A helix that leaves phenylalanines and a valine exposed among lysines and an arginine poses a particular chemical problem: a binder has to cover the greasy side chains while leaving the neighbouring charges solvated or paired. Here that helix belonged to a 4Fe-4S ferredoxin-type domain-containing protein from Betaproteobacteria, and its partner was a 77-residue minibinder.

Target sequence: MTKNTANIANAAACKQAPGVIVPIVNFKRCEGKADCVVVCPENVFEIRRIDAEDYQELGFFNKFKLRVHGMQVAYTPNADACMACGLCVKACPEKAITLARAA

Starting binder: SSLAEEYAEIFRSFGITDPARLVELALMLAEAESEKDMEQGLAILAEYLREKYPDILSDEDVDRIIERIRRRIRRHQ

Modelled complex:
Amino acid sequence: MTKNTANIANAAACKQAPGVIVPIVNFKRCEGKADCVVVCPENVFEIRRIDAEDYQELGFFNKFKLRVHGMQVAYTPNADACMACGLCVKACPEKAITLARAA
Amino acid sequence: SSLAEEYAEIFRSFGITDPARLVELALMLAEAESEKDMEQGLAILAEYLREKYPDILSDEDVDRIIERIRRRIRRHQ
């Protein structure tokens, strides 16, 4: 019974209607560590190789950093399911994720 | 010999037997458009070498590798 507060806290952390506030991943910081995938209750994120178009928009330093770390970044294919719980922001070791109003 | 072969020889001389990925990274550094980009990239490469080859490379070895790569990049600019 006492651990129901942890389950309740996870449910209560999703306080927004879906897709109003969504996560934005900064590819200059993201290293593909997948902590966001692990913690997201709505399965918003997918770790995959950065698209060529997104890669080409980066400066040399960030392109090189991605080459060293294996070209993997977090995309948000299911951003419409995001309820703005903030778990991904807290979990990201590179602080690559912010929450913002959906465009 | 090619620039790629020059980089491969540097890495092999420090005991790295399969340097192909490191050569790719060095070739990318040679395309840096500024001294700042080159030095930032060299710093990232140094940290990568320390993480990937801790049993082969001392910190001094990493510094020597980085200096040899820097000289080759400057020679070909």

All structures and outcomes here are predictions from a structural model, plausible but never verified by measurement.

At the start, the binder's second helix laid L25, M28 and L29 across target F60, K63, F64, R67 and V68, while binder E24 formed a salt bridge with that arginine. From the third helix, Q40, I44, L45 and Y48 covered target F61, F64, K65 and V68.

Under R21→Y + L25→A, predicted affinity for the target went down. Binder R21 had hydrogen-bonded to the backbone of target R67 and V68, and L25 had rested against both and against target F64. The mutant could not be placed reliably. Losing either the arginine's reach or the leucine's bulk could have been responsible.

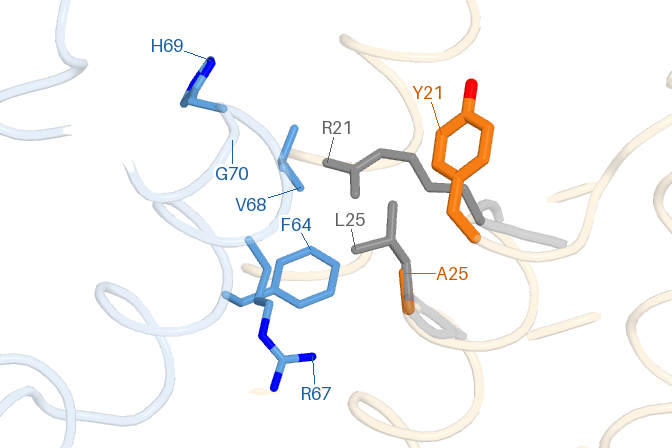
R21→Y + L25→A laid onto the earlier pose near target F64, R67 and V68, with old side chains gray, new ones orange and target residues blue. Throughout, dashed lines are the polar contacts of just the one model drawn; the text counts only contacts that most of the models share.

The Q40→M mutant was predicted to bind no differently from the starting design, which was retained. Glutamine and methionine both leaned on target F61, so a greasier side chain alone apparently added little.

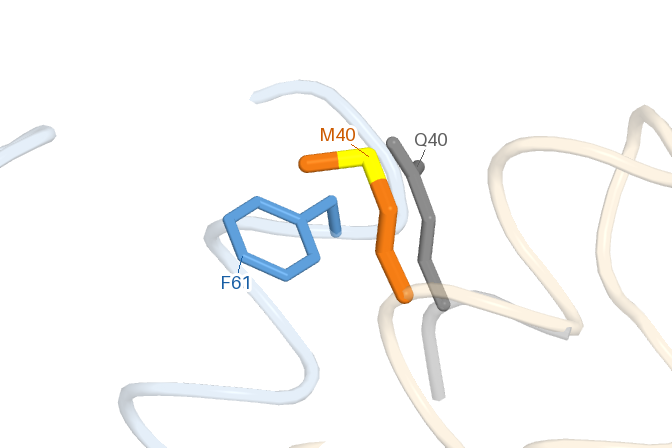
Q40→M beside target F61.

In the M28→Q mutant, the modelled association was weaker than in the starting design. The methionine had lain against target F60, K63, F64 and R67. No dependable pose emerged for glutamine, but its amide would probably be costly to strip of water between two phenyl rings.

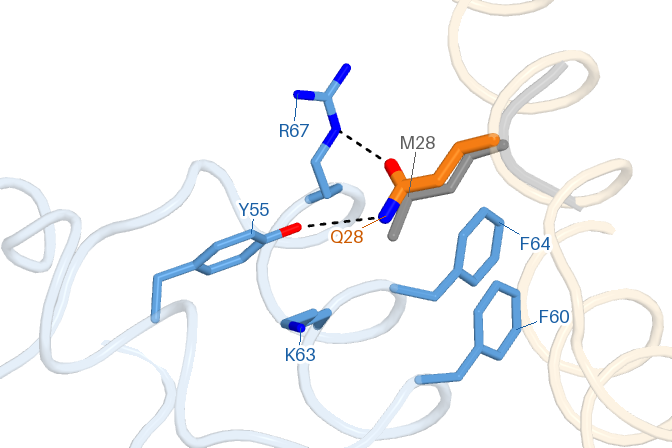
M28→Q among target F60, K63, F64 and R67.

Computed binding strength for A32→Y was lower than for the starting design. This alanine sat in the loop after the second helix, touching target F60. A tyrosine may have been too large there, although the mutant's placement was too uncertain to show a clash.

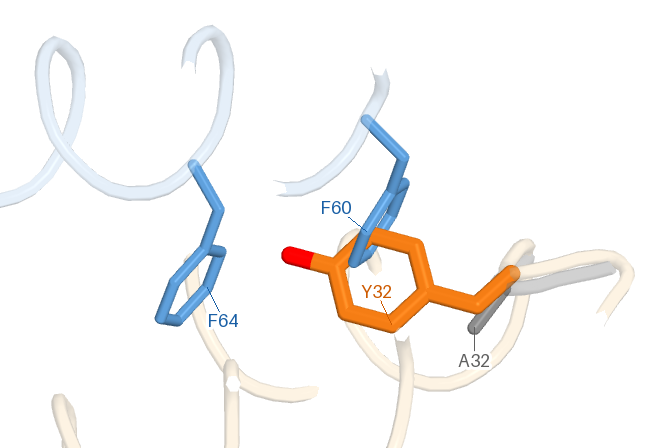
A32→Y superimposed on the earlier pose, with target F60 and F64.

Under Q40→R + D61→E, predicted affinity went up, and both substitutions were carried forward. Binder R40 lay against target F61 as the glutamine had, while position 61, in the binder's fourth helix, made no lasting contact before or after. Arginine can pair favourably with an aromatic face, but the contacts did not explain the gain, and neither change was tested alone.

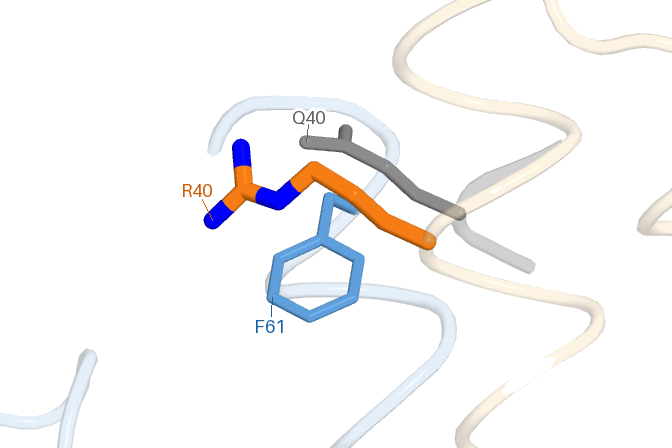
Q40→R next to target F61.

The I44→Y mutant was predicted to be a stronger binder than the best design so far, and took its place. Tyrosine kept the isoleucine's packing against target F61, F64, K65 and V68, extended it to H69, and hydrogen-bonded to target E31 and H69. Its ring seems to have preserved the nonpolar cover while delivering a hydroxyl to polar partners, something isoleucine cannot do.

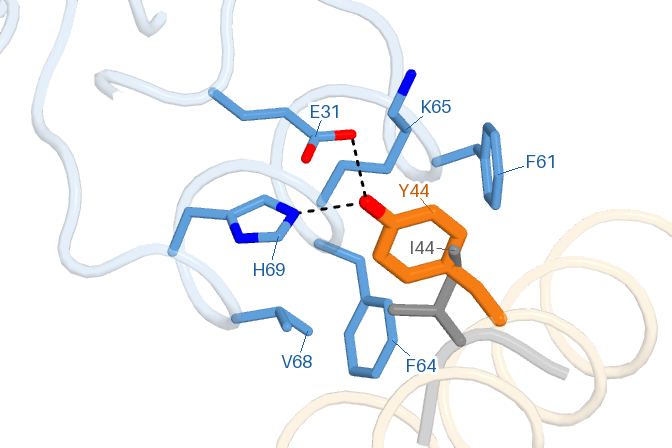
I44→Y among target E31, F61, F64, K65, V68 and H69.

In the L25→Q + E31→L + A32→G + D37→F mutant, the modelled association was far weaker than in the best design so far. Binder A32 and D37 had touched target F60, which binder E31 only grazed. With no trustworthy pose, the cause stayed open, but a polar amide in place of L25 and a more flexible loop are both plausible.

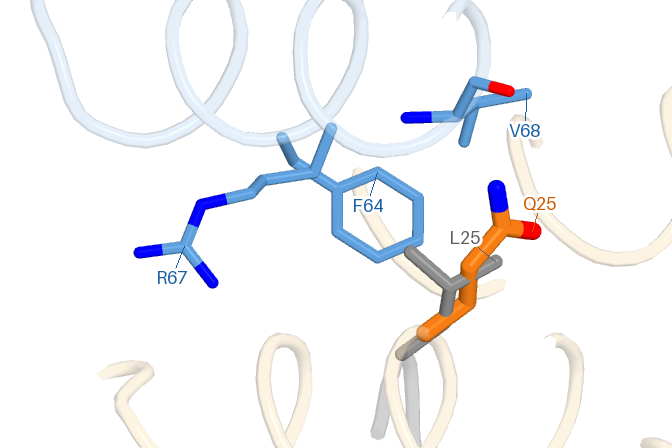
L25→Q overlaid on the earlier pose, beside target F64, R67 and V68.

Computed binding strength for R21→M + L25→Y + E31→I + A32→L was far lower than for the best design so far, and the complex was poorly defined. Methionine could not supply the arginine's hydrogen bonds to the target backbone, and the larger residues at binder positions 25 and 32 may have crowded target F64 and F60.

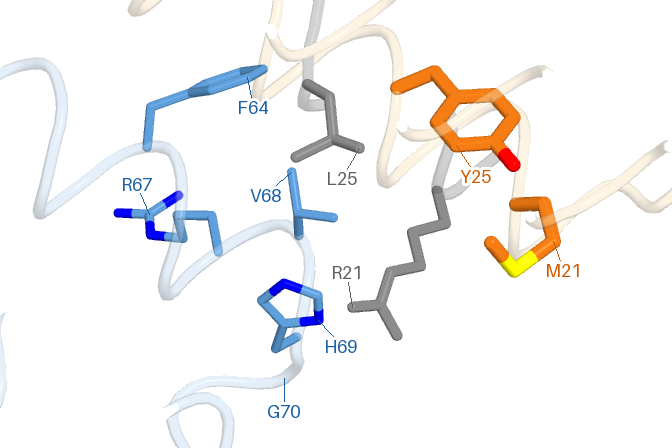
L25→Y and R21→M on the earlier pose, near target F64, R67 and V68.

Under L25→M + M28→V + L29→W + D37→M, predicted affinity fell steeply, and no convincing arrangement was found. The original residues had between them enclosed target F60 and F64. All the replacements were hydrophobic, which suggests that shape mattered here as well as greasiness.

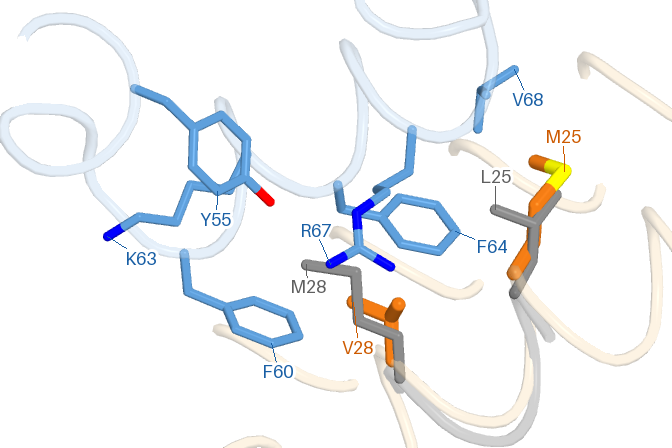
M28→V and L25→M on the earlier pose, facing target F60, F64, R67 and V68.

The R21→H + L27→F + L29→I + Y44→L mutant was predicted to be a much weaker binder than the best design so far, with an uncertain position on the target. Binder L27 had made no persistent contact, whereas L29 had touched target F60 and F64. Giving up the hydrogen-bonding side chains of R21 and Y44 together may have contributed, but the four effects could not be separated.

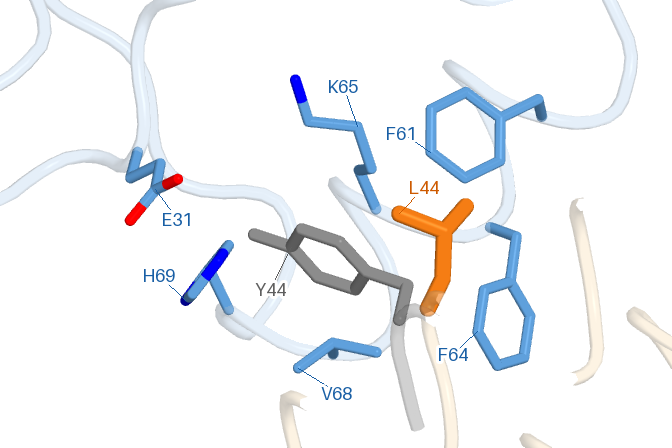
Y44→L laid onto the earlier pose, with target E31, F61, F64 and H69.

In the L29→F + E31→T + D37→E + Y48→N mutant, the computed association was far weaker than in the best design so far. The first three changes surrounded target F60, and the fourth removed the ring that had covered target V68. Crowding at one end and lost cover at the other would fit, though there was no reliable pose to confirm either.

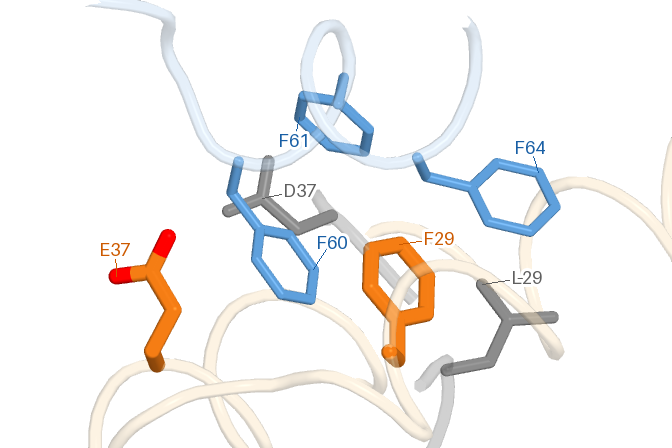
L29→F and D37→E with target F60, F61 and F64.

Predicted binding strength for R21→K + E33→P + R50→K + E51→R was higher than for the best design so far, and all four substitutions were kept. Binder K21 retained the hydrogen bond to the backbone of target V68 and packed against that residue, but no longer bonded to R67. In the loop, P33 met target F60, where the glutamate had made no stable contact. Binder positions 50 and 51 remained without steady partners, and Y44 lost its hydrogen bond to target E31. Proline may have stiffened the loop while offering a nonpolar ring to the phenylalanine, but the gain belonged to the set.

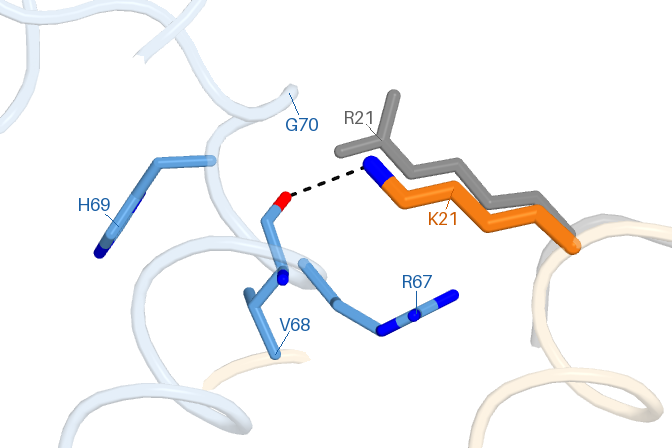
R21→K beside target R67, V68, H69 and G70.

Under L25→W + P33→Y, predicted affinity dropped sharply. The leucine had fitted against target F64, R67 and V68, and the proline against F60. Large aromatics may have held the helices apart, although the mutant's geometry was too doubtful to tell.

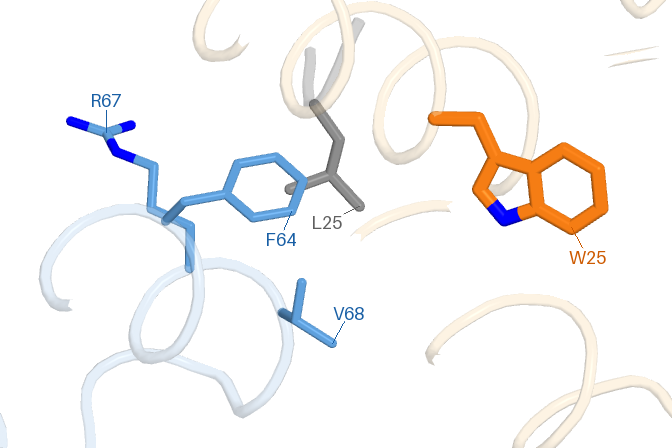
L25→W superimposed on the earlier pose, with target F64, R67 and V68.

The K21→H + L29→I + Y44→L + L45→F mutant was modelled as a weaker binder than the best design so far. Contacts thinned at every changed position. Binder H21 lost the hydrogen bond to target V68 and only brushed R67, while I29 kept target F64 but let go of F60. Binder L44 preserved the other packing but no longer reached target H69, and F45, despite its size, merely grazed target F64. Any of these losses could have contributed.

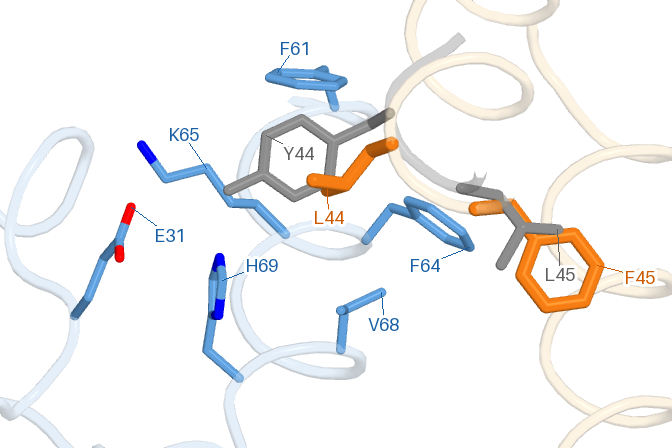
Y44→L and L45→F near target F61, F64, V68 and H69.

In the E31→V + G41→W + Y44→R + L45→F mutant, the predicted association was much weaker than in the best design so far, and no clear pose emerged. Binder G41 had sat just within reach of target F61 and F64, perhaps with no room for an indole. Arginine at position 44 also replaced a well-packed ring with a positive charge near target K65.

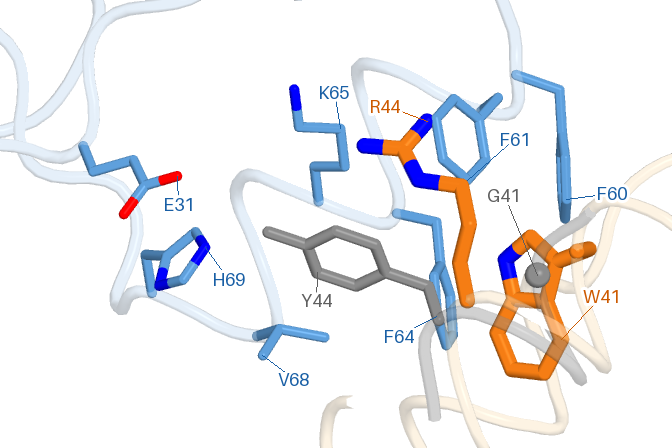
Y44→R and G41→W on the earlier pose, among target F61, F64, K65 and H69.

Computed binding strength for L29→W was far lower than for the best design so far. Tryptophan touched target F60 and F64 just as leucine had, so the contacts alone did not explain the loss. The indole probably fitted badly in a space suited to leucine, which may also have hurt the earlier combination containing it.

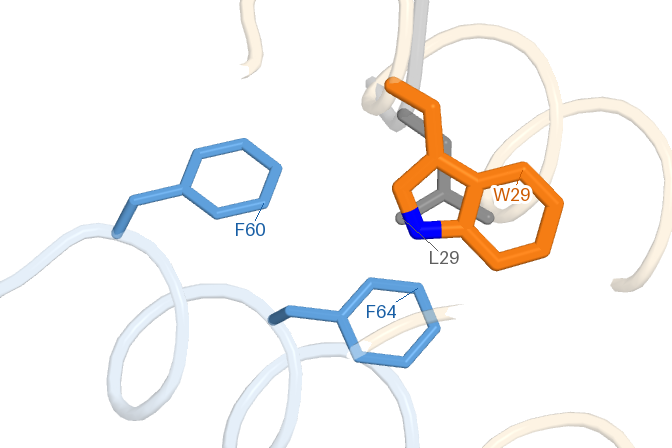
L29→W against target F60 and F64.

Under M28→F + D37→W, predicted affinity held steady, and the pair was not adopted. Binder F28 kept all the methionine's partners, and W37 reached target F61 as well as F60. Both positions apparently tolerated aromatics, unless one change offset the other, but the added contact brought no net benefit.

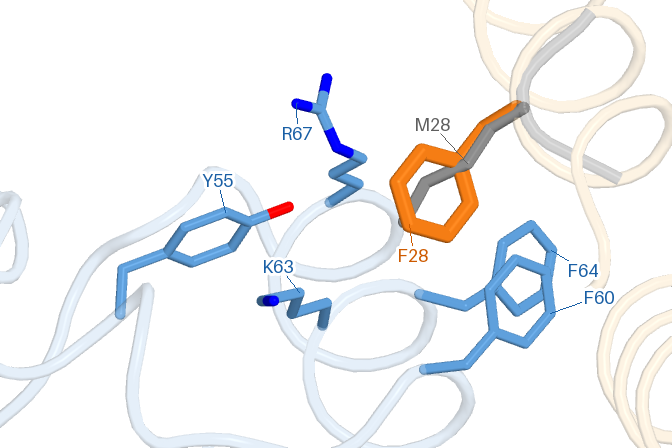
M28→F among target F60, K63, F64 and R67.

The best design overall carried R21→K + E33→P + Q40→R + I44→Y + R50→K + E51→R + D61→E. It was predicted to bind far better than the starting design, with a confidently modelled interface.

Final binder: SSLAEEYAEIFRSFGITDPAKLVELALMLAEAPSEKDMERGLAYLAEYLKRKYPDILSDEEVDRIIERIRRRIRRHQ

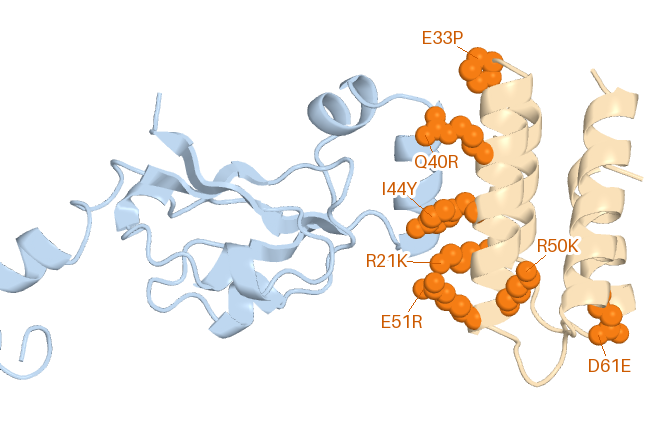
The whole final complex, with the target pale blue, the binder pale orange and side chains that differ from the start as orange spheres.

The predictions favoured a close-fitting nonpolar surface over target F60, F61, F64 and V68. On the binder, that meant leucines at 25, 29 and 45, methionine or possibly phenylalanine at 28, and Y48 over the target's valine. The clearest single gain was tyrosine at 44, which combined packing with a hydrogen bond to target H69. Around the rim, the favoured designs had lysine or arginine at 21 to reach the target backbone, and a small alanine at 32. Proline at 33 and arginine at 40 lay against target F60 and F61 respectively, though each was only tested in company.

The predictions argued against a polar amide at binder position 28 and bulky aromatics at 29 or 32. Every replacement of L25 also fared worse, always alongside other changes. For all its exposed phenylalanines, this target did not reward extra hydrophobic bulk as such, and the modelled gains came with the core leucines left in place.